# Fitting a nanobody to a cupin surface

The target, a cupin type-2 domain-containing protein, poses a problem of mixed chemistry. The site runs across strands and loops where greasy side chains lie beside histidines, acidic residues and an arginine. A binder has to cover the nonpolar patches without burying polar groups that lack a partner.

Target sequence: MPGYSARPPAIPTLLVDDAVVRVTRWDFEPGAATGHHVHGMGYVVVTMTECEFLIEDATGEHRLKRPVGEVYRRDAGVEHNVINGGKKPMSFIEIEYK

Starting binder, a 126-residue nanobody: QVQLVESGGGSVQAGGSLRLSCAASGNTLSNYPVGWFRQAPGKEREGVAALLASSGITYYADSVKGRFTVSLDNAKNTVYLQMNSLKPEDTALYYCAAMEPFFGFVTLGERWYAYWGQGTQVTVSA

Computed backbone of the complex, before any changes:
Amino acid sequence: MPGYSARPPAIPTLLVDDAVVRVTRWDFEPGAATGHHVHGMGYVVVTMTECEFLIEDATGEHRLKRPVGEVYRRDAGVEHNVINGGKKPMSFIEIEYK
Amino acid sequence: QVQLVESGGGSVQAGGSLRLSCAASGNTLSNYPVGWFRQAPGKEREGVAALLASSGITYYADSVKGRFTVSLDNAKNTVYLQMNSLKPEDTALYYCAAMEPFFGFVTLGERWYAYWGQGTQVTVSA
Repeated sequence: MPGYSARPPAIPTLLVDDAVVRVTRWDFEPGAATGHHVHGMGYVVVTMTECEFLIEDATGEHRLKRPVGEVYRRDAGVEHNVINGGKKPMSFIEIEYK
Repeated sequence: QVQLVESGGGSVQAGGSLRLSCAASGNTLSNYPVGWFRQAPGKEREGVAALLASSGITYYADSVKGRFTVSLDNAKNTVYLQMNSLKPEDTALYYCAAMEPFFGFVTLGERWYAYWGQGTQVTVSA
């Protein structure tokens, strides 16, 4: 039971939501997490800070660093928990295409 | 804004089936991520199933996979939880909940859910 409520929440800020795209800024204090979730849309991520990700998914835990300004894409159906595994706040923009 | 009202709870013997309903008013549920949660006596509330019908995405807790199915009837603006092969461990107060419609994911994490029904009791006897 522990762990799920022990982490601070990641904070979303809706920036754009129209017929074509949804754009959300995500802000994570150290240790903050989205919680496990499944994406309903394909999406692009643009890092706004250096991001030290800790990613939990079906295959276990994965740690990776991404520099500021990195861009990558993921498909709909991705299932994971996204955590700030670093000691500094991190932020990224998520662009979901409809 | 959306209001949610659950129904369909009751008592059933182990191995039986029940279908819970979650009728919505105020807005259409097809664009809302919708979840079913349950709270057994003395336990914390847990997510069991979630659906974002517009994207066709569902998510189930491991304890109910293969036994429970979540679905939406757009015409009735109602989400269903079909519960088959019920076990005494499924005894709980079941809640329907919805996230704000701007979220594009489903989750069993209750902190994301803004709109909640009052709950409907399911009791499964051995």

All structures here are computed, as is every verdict on whether a mutation helps, hurts or leaves binding unchanged; nothing is measured. Each design is compared with the template, the best sequence up to that point. Residues are numbered sequentially along each chain, not by an antibody scheme.

## The CDR2 and CDR3 loops

The first design combines Y59G in the binder's CDR2 with L108Y and W112Y in CDR3. The starting nanobody has no reliable placement on the target, so the original residues have no assignable partners. Once this variant is adopted, the binder is predicted to hold the target more loosely. Its placement is also uncertain, and the loss cannot be traced to any one mutation.

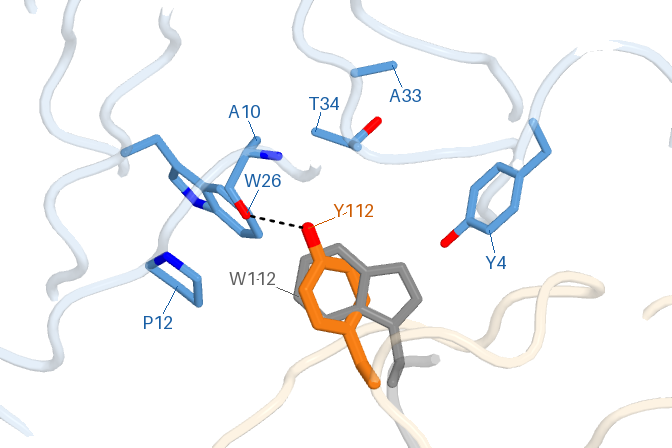
W112Y near target Pro12, Trp26 and Thr34, with the old side chain in gray, the new one in orange and target residues in blue. Here and below, any dashes link polar atoms that lie close in one sampled model; a bond that most other predictions lack is treated as absent in the text.

I57A and Y59K in CDR2 come next, together with F102L in CDR3, again at positions with unknown contacts. Given these mutations, the binder is expected to bind worse. The design trims hydrophobic surface and adds a charge, but with no trustworthy complex, neither can be blamed.

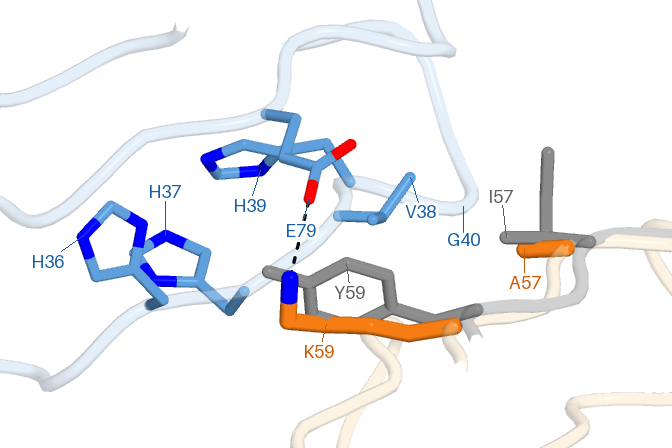
Y59K and I57A, shown with target His36, Val38, Gly40 and Glu79.

V106H puts a polar ring in place of a small, branched CDR3 residue whose partners are undetermined. The predicted effect on binding is detrimental. The binder's position remains ambiguous and offers no explanation.

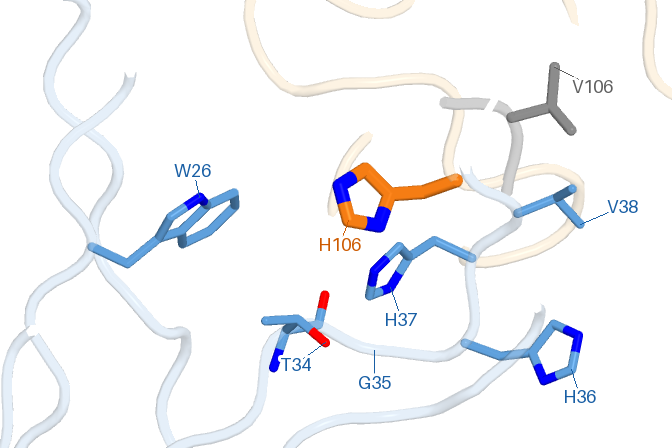
V106H, shown with target Trp26, His36, His37 and Val38.

Y59H, F102W and F105Y each exchange one aromatic ring for another, at CDR2 and CDR3 positions still without defined contacts. With these in place, the modelled binding is weaker. No dependable binding mode emerges, and the individual effects cannot be separated.

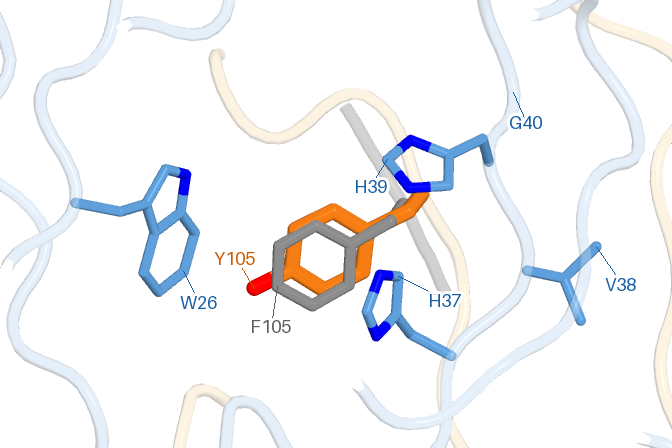
F105Y, shown with target Trp26, His37 and His39.

F105A cuts a CDR3 ring of unknown contacts back to a methyl group. If the binder is given this mutation, it is predicted to bind worse. The geometry is still unresolved, though the result suggests that the ring contributes something.

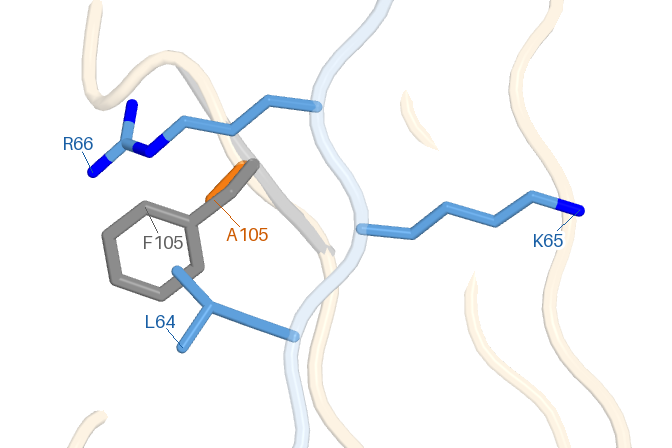
F105A near target Leu64, Lys65 and Arg66, with the old binder superimposed on the new pose.

T107L replaces a CDR3 threonine, likewise without an assigned partner, with a larger, purely hydrophobic residue. The computed effect is unfavorable. Losing the hydroxyl could matter, but the model is too uncertain to show it.

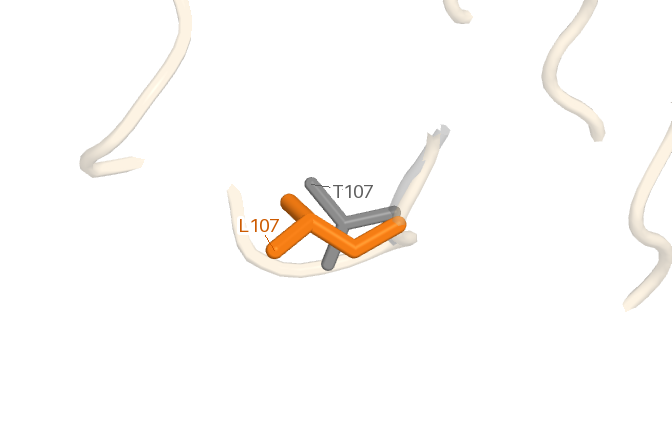
T107L, with the old binder superimposed on the new pose and no target residue near enough to draw.

The next design joins Y59T in CDR2 to G104E and F105L in CDR3; none of the old residues has established contacts. Once this variant is adopted, predicted binding weakens. It removes aromatic rings and replaces a flexible glycine with an acid, and the unsettled complex cannot tell us which change matters.

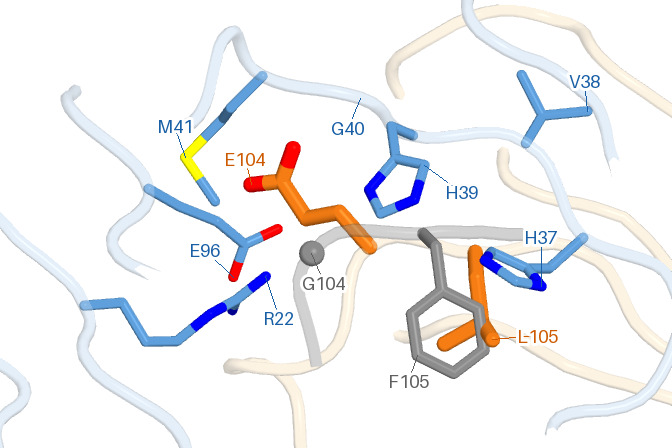
G104E and F105L, shown with target Arg22, His39, Met41 and Glu96.

V106P returns to the CDR3 valine, whose surroundings remain undefined. Given proline here, the binder is expected to bind worse. Proline restricts the backbone and removes its amide hydrogen, either of which might hurt, but there is no reliable structure to check against.

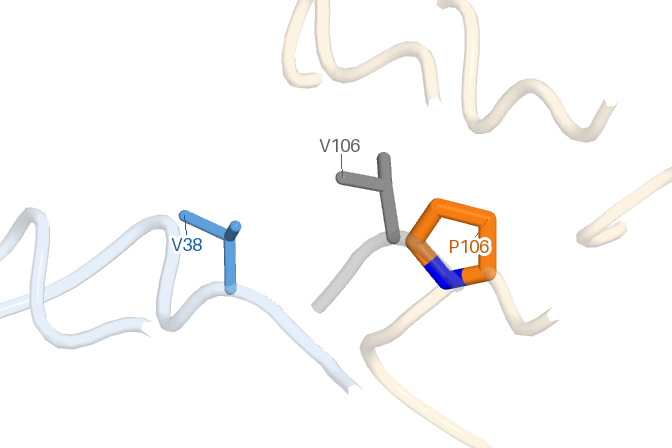
V106P, shown with target Val38.

F105W enlarges the CDR3 phenylalanine, still of unknown contacts, to an indole. The predicted effect on binding is favorable, and this design becomes the template. The complex is now well defined, with binder Trp105 lying against target Trp26, His37 and His39. A broad, flat side chain probably suits this cluster of rings, in keeping with the poorer result for alanine.

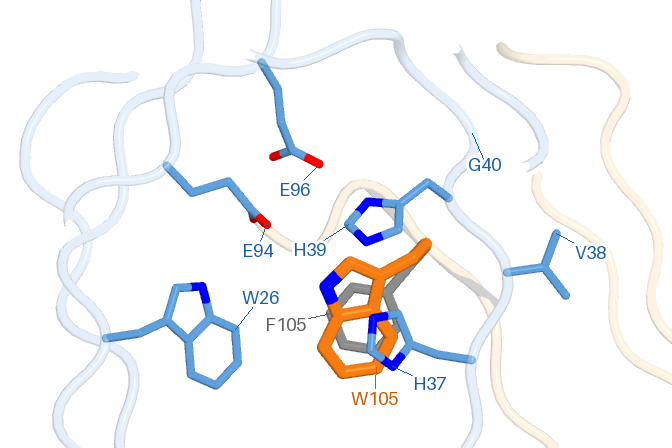
F105W, shown with target Trp26, His37, His39, Glu94 and Glu96.

## The target's loops around Tyr4, Gly35 and Gly40

G109L adds a side chain to a CDR3 glycine that makes no lasting contact with the target. Once this variant is adopted, the binder is expected to bind more tightly, and the mutation is carried forward. Binder Leu109 rests against target Tyr4 and Gly35. Covering this nonpolar surface seems to outweigh losses elsewhere: binder Phe103 leaves target Trp26, and binder Trp112 leaves target Pro9.

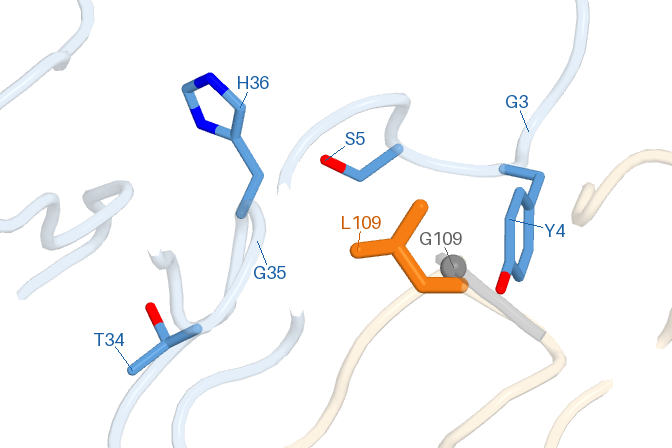
G109L, shown with target Tyr4, Gly35 and His36.

I57L shifts the branch point of a CDR2 side chain that touches target Val38 and Gly40. With leucine here, the binder is predicted to bind better, so the template is updated. Leu57 keeps only the Val38 contact, but binder Phe103 returns to target Trp26, and binder Arg111 gains a hydrogen bond to the backbone of target Arg7. The benefit may come from how the whole interface settles, since the local contacts do not explain it.

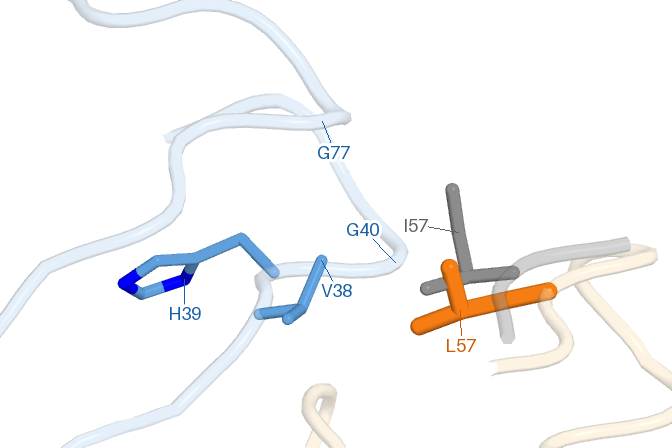
I57L, shown with target Val38, His39 and Gly40.

## CDR1 and the CDR3 segment facing Arg22

F102R changes a CDR3 residue that leans on target Leu14 and hydrogen-bonds through its backbone to target Arg22. The computed effect is detrimental, and the template stands. Binder Arg102 retains both interactions, so the contacts alone give no reason. In this loop arrangement, a charged side chain may be a poorer neighbor for Leu14 and the positive Arg22.

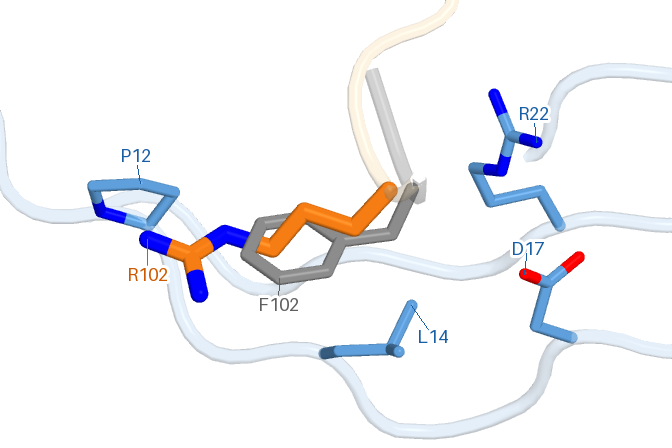
F102R, shown with target Pro12, Leu14, Asp17 and Arg22.

Y32N alters a CDR1 tyrosine with no persistent target contact. With this mutation, the binder is predicted to bind about as before, and the template is unchanged. Asn32 does not engage the target either. The bond from binder Arg111 to target Arg7 disappears at no evident cost.

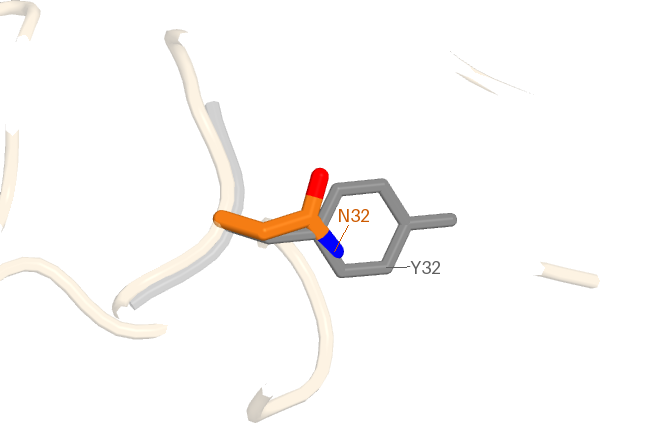
Y32N, with no target residue near enough to draw.

The next design combines Y32N and F102R with P101A in CDR3. In the template, binder Tyr32 is free of the target, Pro101 and Phe102 both make backbone hydrogen bonds to target Arg22, and Phe102 touches target Leu14. Given all three mutations, the binder is expected to bind better, and they are carried forward together.

Asn32 still makes no steady contact. Ala101 only grazes Arg22, and Arg102 just brushes target Asp17 and Arg22. Binder Phe103 trades its backbone bond to Arg22 for packing against that residue, while binder Gly104 gains a main-chain bond with target Met41. Hydrogen bonds from binder Ser55 to target Gly40 and from binder Arg111 to target Arg7 are lost. Since neither Y32N nor F102R helps alone, a plausible reading is that removing the proline lets CDR3 sit differently.

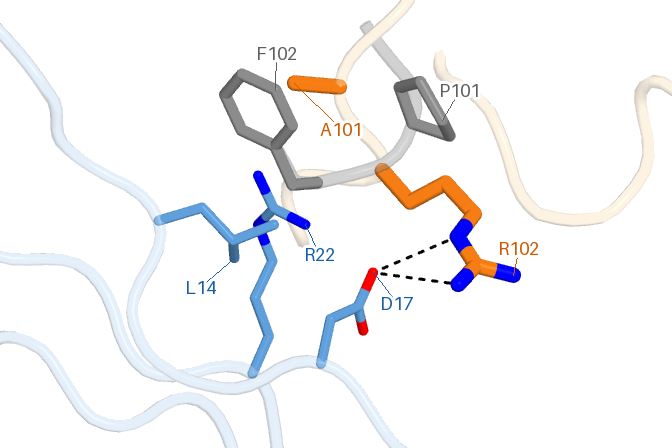
P101A and F102R, shown with target Leu14, Asp17 and Arg22.

A101P restores the proline where alanine lightly touches target Arg22, keeping binder Asn32 and Arg102. The predicted effect is strongly detrimental, so alanine stays. Pro101 and Arg102 regain backbone bonds to Arg22, Arg102 returns to target Leu14, and binder Ser55 bonds to target Gly40 again. However, binder Phe103 comes off target Arg22 and Trp26, and binder Leu57 loses the contact with Gly40 that it had recovered in the template.

This comparison isolates Ala101 as important alongside Asn32 and Arg102, although P101A is never tested alone. Seating Phe103 well appears to be worth more than the restored hydrogen bonds.

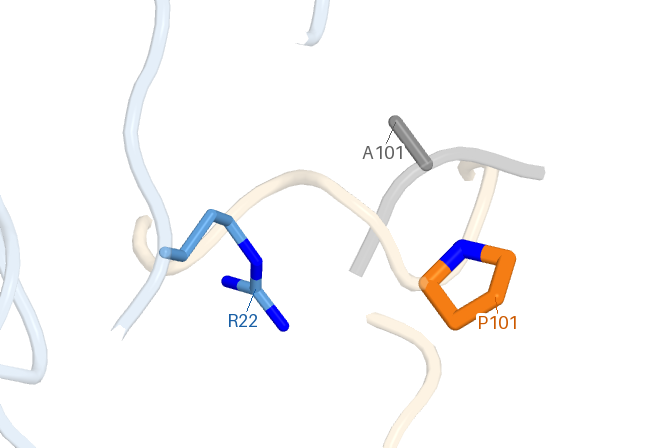
A101P, shown with target Arg22.

## The strand at Val38

V106F enlarges a CDR3 valine whose backbone hydrogen-bonds to the backbone of target Val38. With this mutation, the binder is predicted to bind much more loosely, and valine is retained. Phe106 keeps the bond and adds packing against Val38, while binder Arg102 gains a backbone bond to target Arg22. Yet binder Tyr59 loses its hydrogen bond to target Glu79, Leu57 leaves target Gly40, and Phe103 leaves target Pro12. The ring probably crowds the neighboring loops; bulk could also account for the histidine result, whereas proline more likely disturbs the backbone.

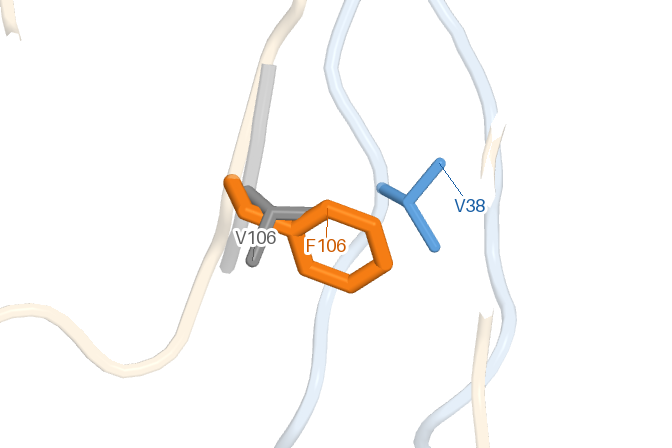
V106F, shown with target Val38.

## The assembled interface

The best design overall carries Y32N, I57L, P101A, F102R, F105W and G109L. It is predicted to bind far better than the starting nanobody, with a confidently modelled interface.

Its sequence: QVQLVESGGGSVQAGGSLRLSCAASGNTLSNNPVGWFRQAPGKEREGVAALLASSGLTYYADSVKGRFTVSLDNAKNTVYLQMNSLKPEDTALYYCAAMEARFGWVTLLERWYAYWGQGTQVTVSA

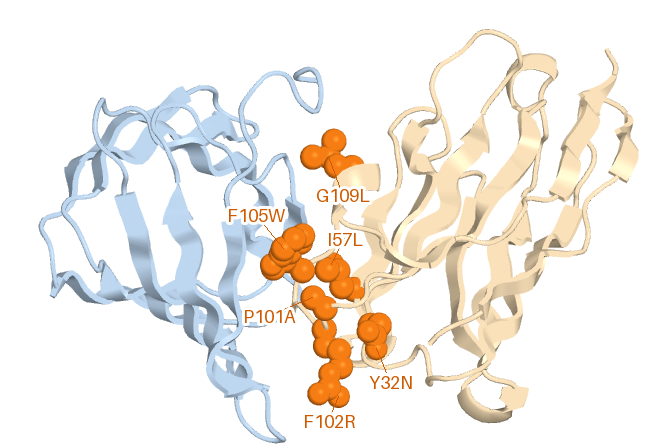
The whole final complex, with the target in pale blue, the binder in pale orange and the side chains that differ from the start as orange spheres.

The predictions favor an interface carried mainly by CDR3, with large aromatics around target Trp26. Binder Trp105 meets that residue along with His37 and His39, Phe103 meets it with Pro12 and Arg22, and Trp112 with Pro12 and Thr34. A leucine at binder position 109 covers target Tyr4 and Gly35. From CDR2, Leu57 and Ser55 sit over the target's Val38 to Gly40 stretch, while Tyr59 touches Val38 and hydrogen-bonds to His36 and Glu79.

Much of the modelled polar recognition uses the target's main chain. Binder Gly104 pairs with the backbone of Gly40 and Met41 and also bonds to Glu96, while Val106 pairs with Val38. Binder Thr107 bonds to the backbone of His36, Arg111 to that of Ala33 and Thr34, and Trp112 to that of Thr34. These roles suggest keeping Gly104 and Thr107 small and Arg111 able to donate hydrogen bonds, though few of these positions are tested singly.

The predictions argue against shrinking binder position 105, putting leucine at 107, or replacing the compact Val106 with histidine, phenylalanine or proline. They favor alanine over proline at 101 when arginine occupies 102. Above all, they disfavor an added local contact that comes at the cost of unseating the neighboring loops.